Engineer: The target is a darcynin family protein from Burkholderiales, possibly one domain of it: MHRDNVNRLQRPAAPVPPPRPYTVFMLLQAQPDWQALPREQREALCDDALMQVYNRFAAVRLRWHDASAFHGRCTDVLVWETTDLPEYHEAVATLRRHAFLDRQHFALLDVITTIPDGWREYAWETGMGDLSAVPQPA

The starting binder is a nanobody, numbered sequentially like the target: QVKLEESGGGLVQAGGSLRLSCAASGSISDDYTMGWFRQAPGKEREFVADITLEYGSTYYADSVKGRFTIYRDNYKNTVYLQMNSLKPEDTAVYYCNADNLDTLKDYWGQGTQVTVSS

Modelled complex:
Amino acid sequence: MHRDNVNRLQRPAAPVPPPRPYTVFMLLQAQPDWQALPREQREALCDDALMQVYNRFAAVRLRWHDASAFHGRCTDVLVWETTDLPEYHEAVATLRRHAFLDRQHFALLDVITTIPDGWREYAWETGMGDLSAVPQPA
Amino acid sequence: QVKLEESGGGLVQAGGSLRLSCAASGSISDDYTMGWFRQAPGKEREFVADITLEYGSTYYADSVKGRFTIYRDNYKNTVYLQMNSLKPEDTAVYYCNADNLDTLKDYWGQGTQVTVSS
Repeated sequence: MHRDNVNRLQRPAAPVPPPRPYTVFMLLQAQPDWQALPREQREALCDDALMQVYNRFAAVRLRWHDASAFHGRCTDVLVWETTDLPEYHEAVATLRRHAFLDRQHFALLDVITTIPDGWREYAWETGMGDLSAVPQPA
Repeated sequence: QVKLEESGGGLVQAGGSLRLSCAASGSISDDYTMGWFRQAPGKEREFVADITLEYGSTYYADSVKGRFTIYRDNYKNTVYLQMNSLKPEDTAVYYCNADNLDTLKDYWGQGTQVTVSS
């Protein structure tokens, strides 16, 4: 029996790194079918979607933002916050199973996955501490 | 770019079985969900079943749970829907869907008719 085996078997587990946070912006354009619904029905559909996410996915938060007064094409932005991308994928799949996100009510304009304060983390990984968090396109 | 080819639809007596298949051509990454929706005449398209490719997690509409089984070929980008104990209310055009959960760019098949006679 190696004396090292006892130490390895009884060492405290390595600390689990903190989960990496992600913020996902889904940019949507409301379609005529959505715009034709009564306000109360639209509110009920939004509340149902939020409740389905909150009831099943503890690592996922979803907020619904109205962009219609500020943007020419984008009417709504869904802002997702998660530390668990697999759970976020299941939440997205849940909403896609319903007509809500199947393009009948909203057209998808873009999905932008981000890391909060990523300029600091990206610069740290590249050795640039404070100025270049955002990669430049060619 | 992903293209979907469905097969396996047809006419069957109530209580019978059918197996639908959906073959995806092109590159499908593990962040896709593949599955089926169906649409009966005069009704909106409704979810039937799907499978998440990375984890193999499956979900079923309540109306088909226990009767339908979705599974994939581990080696191919093909998913199957085994439909048992079919009822006349299962009559619909069944559409395969492949959905990228990161970008929400999805693809649809042309549809395959399933008709269940009483």

Analyst: All binding effects are predictions from computer-generated structures, and neither is measured.

Engineer: What does D99G+L104K do to the starting binder?

Analyst: It ranks far worse, with no reliable pose. In the binder's CDR3, D99 forms a salt bridge with target R96, and L104 nestles against target M26, V92, L108 and V111. Glycine removes an acid and lysine brings charge to a hydrophobic patch, so either could be responsible.

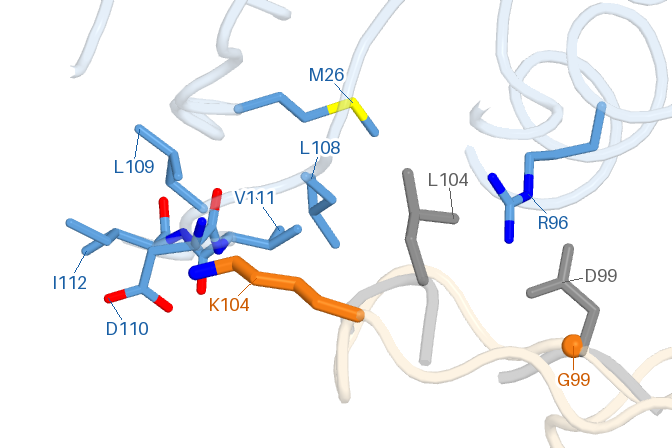
D99G+L104K is overlaid on the earlier pose near target M26, R96 and L108, with old side chains gray, new ones orange and target residues blue. Each close-up shows one of several predicted models, with close polar atoms joined by dashes; some don't hold up in repeat predictions, and the text doesn't count them.

Engineer: How about D50F+L104I?

Analyst: Predicted binding is far worse, and the placement is uncertain. Phenylalanine cannot keep the salt bridge from CDR2's D50 to target R97. Isoleucine stays hydrophobic, though its branching may fit the patch differently.

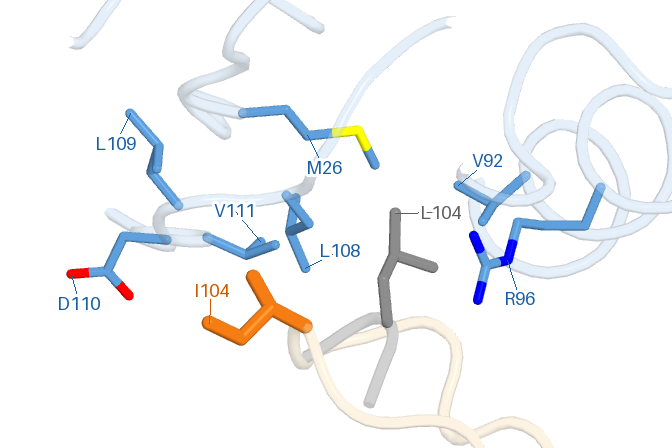
L104I is overlaid on the earlier pose beside target M26, V92 and L108.

Engineer: And L101M+D106E, in CDR3?

Analyst: This is expected to be a far weaker binder, without a dependable pose. Binder L101 rests on the target's helix at H89 and A93, while D106 pairs with target R96 and R103. Both substitutions preserve the chemistry, so side-chain length or shape may matter.

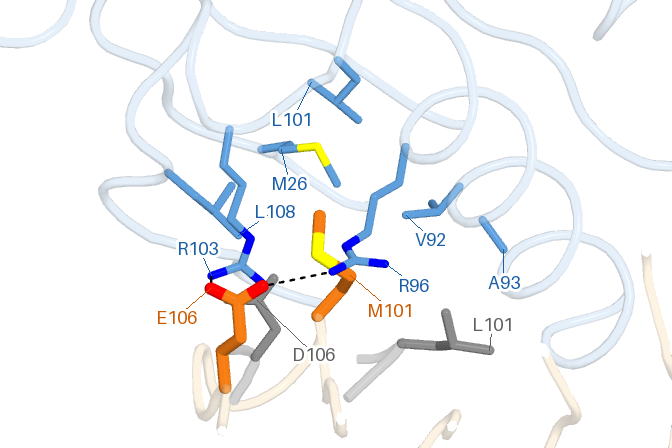
L101M+D106E appears with target A93, R96 and R103.

Engineer: What happens with D50N+Y55N?

Analyst: The variant ranks about level, and the start remains the incumbent. N50 hydrogen-bonds to target R97 in place of the salt bridge. N55 trades tyrosine's packing on target P86 for a hydrogen bond to target E90. Binder E54 and Y59 also gain contacts, perhaps offsetting the losses.

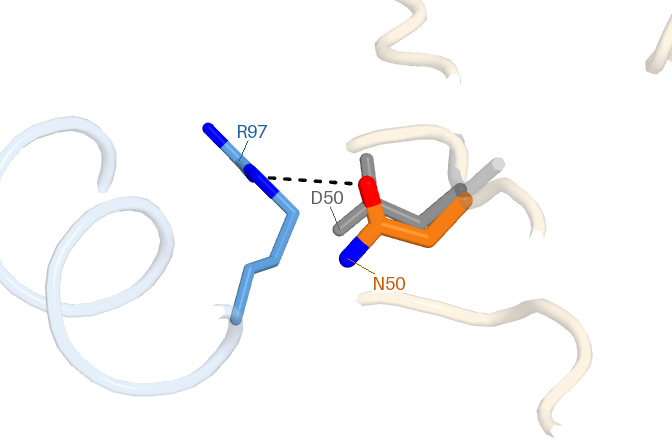
D50N is shown beside target R97.

Engineer: What about D50N+D106R?

Analyst: It ranks far worse, and no trustworthy pose emerges. Since D50N was tolerated alongside Y55N, suspicion falls on D106R, which puts a positive charge where aspartate paired with target R96 and R103.

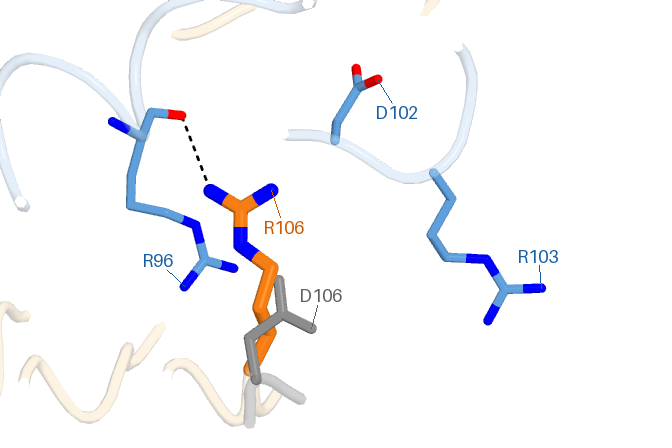
D106R appears with target R96, D102 and R103.

Engineer: How does Y55K+S57N+L101A+D106S fare?

Analyst: It is predicted to bind worse. K55 only grazes target P86, and N57, like the serine, hardly reaches target E90. A101 still meets the helix, but S106 gives up the salt bridges, and binder L104 loses its contact with target V92 and backbone hydrogen bond to R96. The cost may be spread among these.

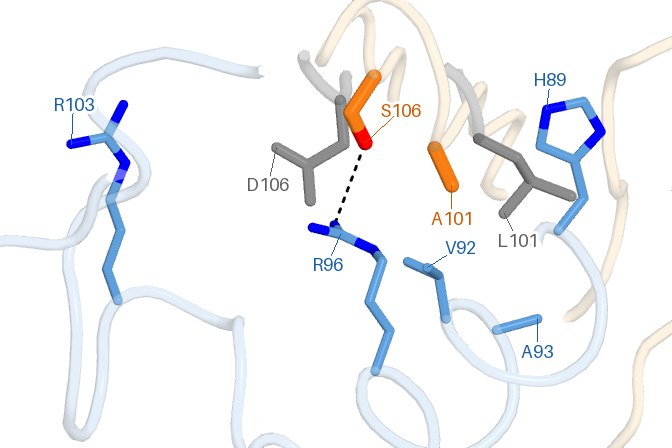
L101A+D106S is shown with target H89, V92, R96 and R103.

Engineer: What comes of D31S+M34I+T52V+L104W?

Analyst: It ranks better and becomes the incumbent. W104 keeps contact with target M26, R96 and L108, leaves V92 and V111, and reaches L28. Its broad ring plausibly suits this largely hydrophobic surface. V52 packs against target E90 where threonine made a hydrogen bond, while S31 and I34 in CDR1 make no lasting contact. Binder Y55 also gains target H89, and no substitution can be credited alone.

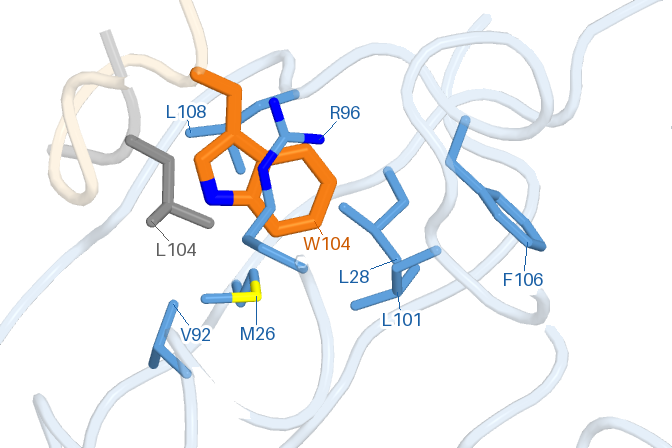
L104W is shown among target M26, L28, R96 and L108.

Engineer: On that incumbent, what does D50F+Y59W do?

Analyst: The expected result is a far weaker binder, in a shifted pose. F50 lies against target A93 and R97 without the salt bridge. W59, also in CDR2, moves from target R56 and R97 to F57. Extra aromatic bulk apparently does not replace the polar pairing.

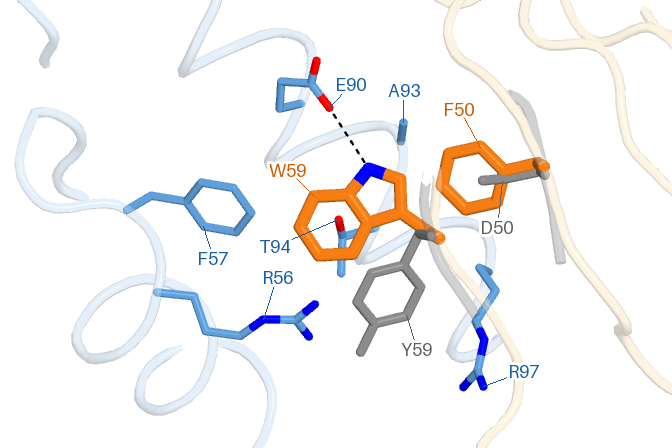
D50F+Y59W appears with target R56, F57, A93 and R97.

Engineer: And D50R+D99N?

Analyst: That ranks far worse, with no settled pose. In the incumbent, D50 pairs with target R97, and D99 with target R96 and R103. Reversing one charge and neutralizing the other probably leaves the binder poorly matched to these arginines.

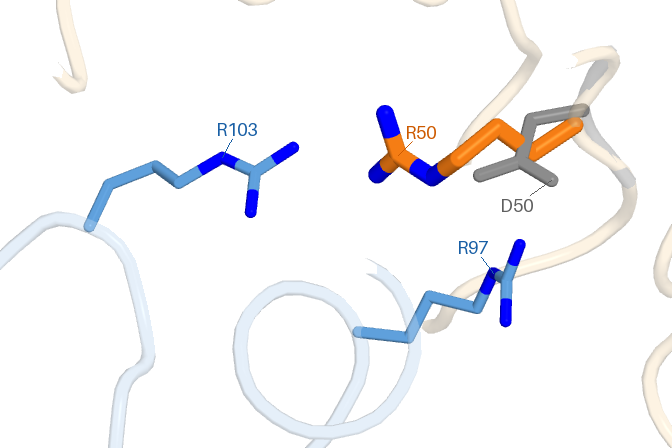
D50R is overlaid on the earlier pose near target R97 and R103.

Engineer: What is the prediction for L101E+D106I?

Analyst: It is predicted to bind far worse. E101 forms a salt bridge with target R96, replacing leucine's packing on target V92 and A93. I106 touches target R103 but cannot pair with its charge. The pose moves, and binder Y55 leaves target P86 and H89. Swapping the acidic and hydrophobic positions seems to spoil the fit.

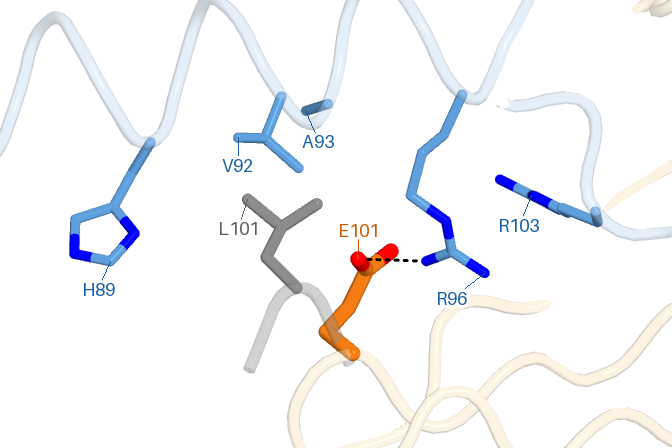
L101E is shown with target V92, A93 and R96.

Engineer: How does D50Q+V52H+Y55L+Y59E compare?

Analyst: This CDR2 variant ranks far worse. Q50 keeps only a hydrogen bond to target R97, H52 gives up valine's packing on target E90, and L55 retains target P86 but loses H89. E59 gains a salt bridge to target R56 and a hydrogen bond to T94, apparently too little to compensate.

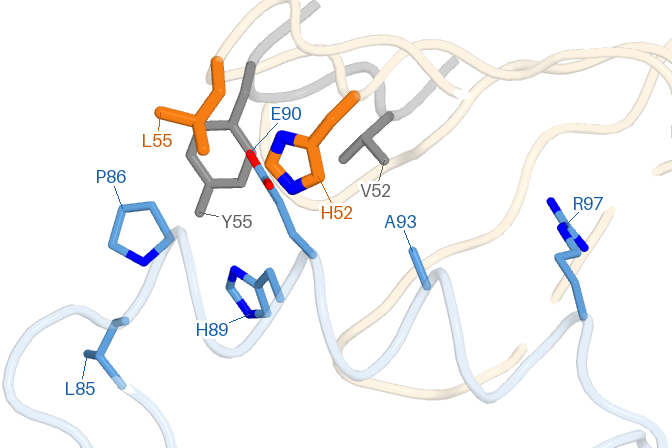
V52H+Y55L appears with target P86, H89 and E90.

Engineer: What about S57P+D99G?

Analyst: Predicted binding is worse. Proline lacks the hydroxyl of serine, which hydrogen-bonds to target E90, and glycine forfeits the salt bridges to target R96 and R103. Neighboring CDR3 residues gain contacts, but the lost polar interactions probably outweigh them.

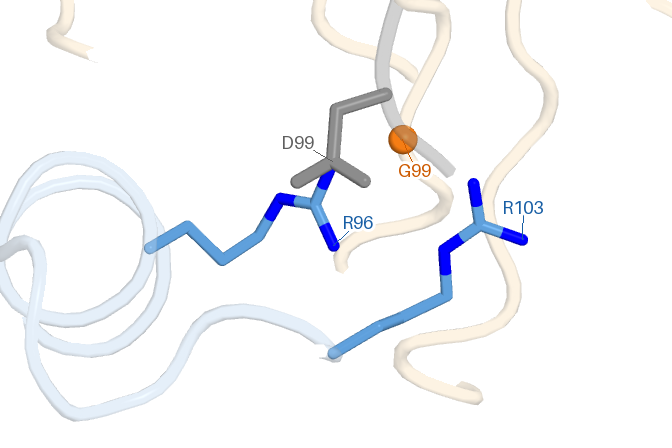
D99G is shown near target R96 and R103.

Engineer: And D50Y+Y55W?

Analyst: It is expected to be a far weaker binder, and its pose is unresolved. Y50 removes the acid facing target R97, while W55 alters the ring that lies on target P86 and hydrogen-bonds to H89. Crowding is possible at either position.

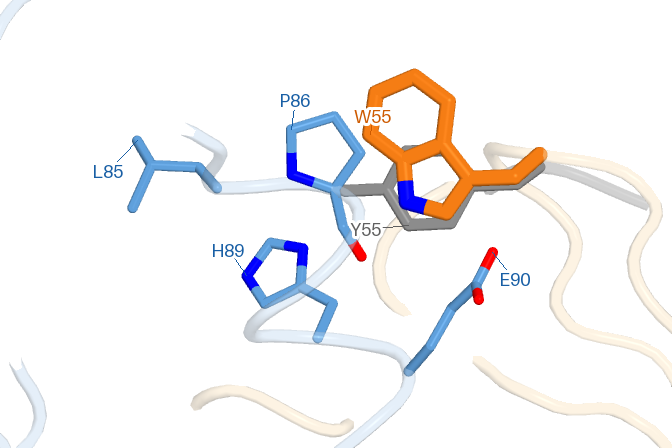
Y55W appears with target P86, H89 and E90.

Engineer: Where does D50H+D102G land?

Analyst: It ranks far worse. H50 turns from target R97 to hydrogen-bond with target E90, and binder S57 loses its own bond to that glutamate. Binder D102 has only glancing contacts in the incumbent, so position 50 is the likelier cause, though glycine could loosen CDR3.

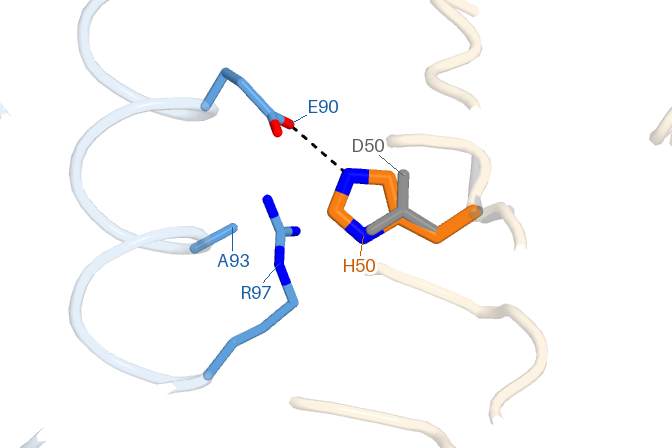
D50H is shown with target E90, A93 and R97, the old binder overlaid on the new pose.

Engineer: What does V52K+Y55T do?

Analyst: The variant is predicted to bind worse. K52 makes a salt bridge with target E90, but T55 loses tyrosine's hold on target P86 and H89, and binder S57 loses its bond to E90. The new charge pair seems not to repay those losses.

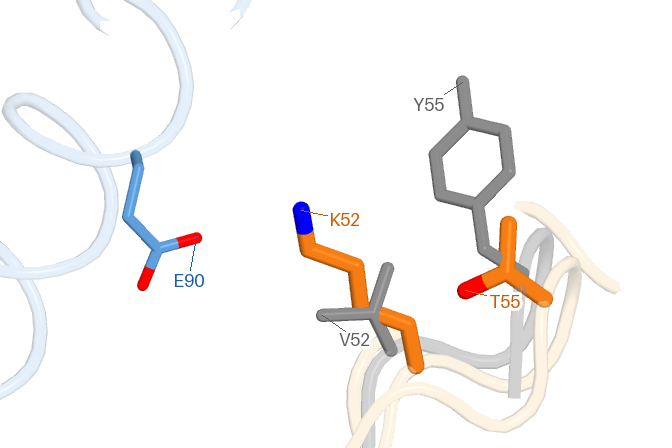
V52K+Y55T appears near target E90, the old binder overlaid on the new pose.

Engineer: How about T33G+S57P?

Analyst: It ranks far worse. G33 in CDR1 loses a faint contact with target A93, and P57 packs on target E90 without a hydrogen bond. These modest changes do not explain so large a drop, though both substitutions could alter loop shape.

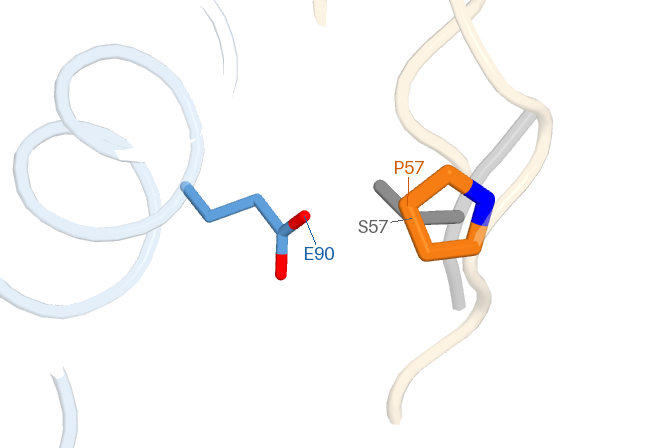
S57P is shown beside target E90.

Engineer: And S29D+E54A?

Analyst: This is expected to be a stronger binder and becomes the incumbent. A54 packs on target P86, whereas glutamate only brushed target H89. Binder S31 now meets target H89, V52 reaches target A93, and Y55 trades target H89 for a hydrogen bond to D84. A small neutral residue may let CDR2 settle against this acidic stretch. Position 29 makes no persistent contact before or after, but an indirect contribution remains possible.

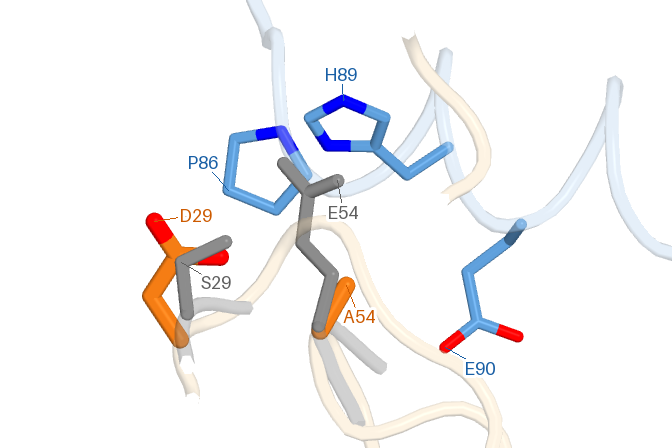
S29D+E54A appears with target P86, H89 and E90, the old binder overlaid on the new pose.

Engineer: What does S31N+G56W+N100G+D102G do to that incumbent?

Analyst: It ranks far worse, and the pose changes. N31 loses target H89, W56 loses glycine's backbone hydrogen bond to target E90, and G100 drops a marginal contact with target R96. G102 exchanges a bond to target H89 for a backbone bond to Y88. Binder V52 and A54 also lose their packing, perhaps because tryptophan displaces CDR2.

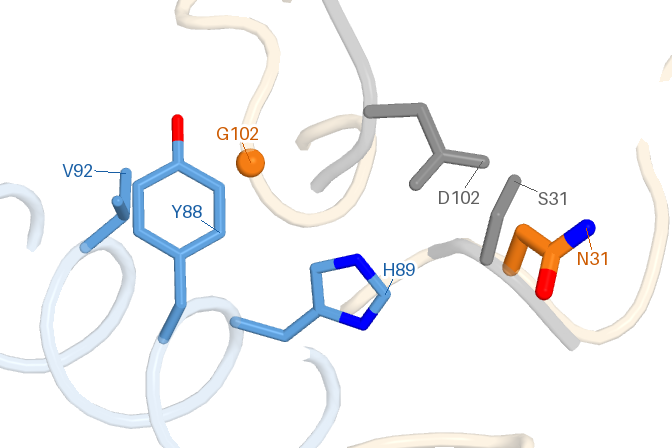
S31N+D102G is shown with target Y88, H89 and V92, the old binder overlaid on the new pose.

Engineer: Which design comes out best overall?

Analyst: The one carrying S29D+D31S+M34I+T52V+E54A+L104W, which ranks far better than the start and has a confidently predicted interface: QVKLEESGGGLVQAGGSLRLSCAASGSIDDSYTIGWFRQAPGKEREFVADIVLAYGSTYYADSVKGRFTIYRDNYKNTVYLQMNSLKPEDTAVYYCNADNLDTWKDYWGQGTQVTVSS

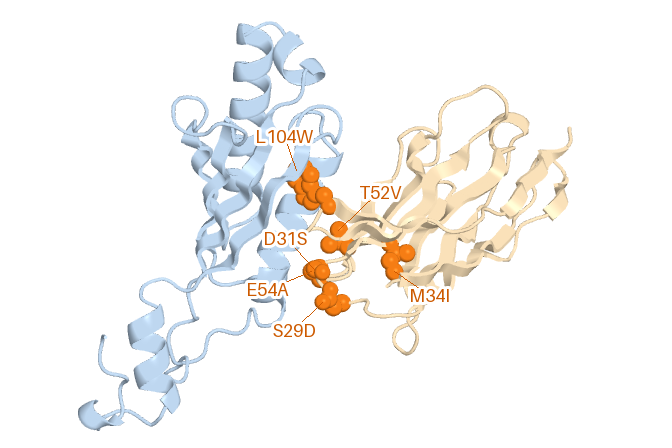
The final complex shows the target in pale blue, the binder in pale orange and the substituted side chains as orange spheres.

Engineer: What does this target want from a binder?

Analyst: The predictions favor aspartates at binder positions 50, 99 and 106, facing target R97, R96 and R103, although asparagine at 50 is tolerated in one combination. They favor tryptophan at 104 against target M26, L28 and L108, and leucine at binder 101 on target H89, V92 and A93.

Around target D84 to E90, the favored CDR2 has small nonpolar V52 and A54, aromatic Y55, and G56 and S57 as hydrogen-bond partners for target E90. Binder Y59 rests on target R97, while binder S31 and D102 meet target H89.

The predictions argue against positive charges facing the arginines, rings at 50, proline at 57, and giving up established packing for a new salt bridge. Because the substitutions come in groups, each single-position preference remains an inference.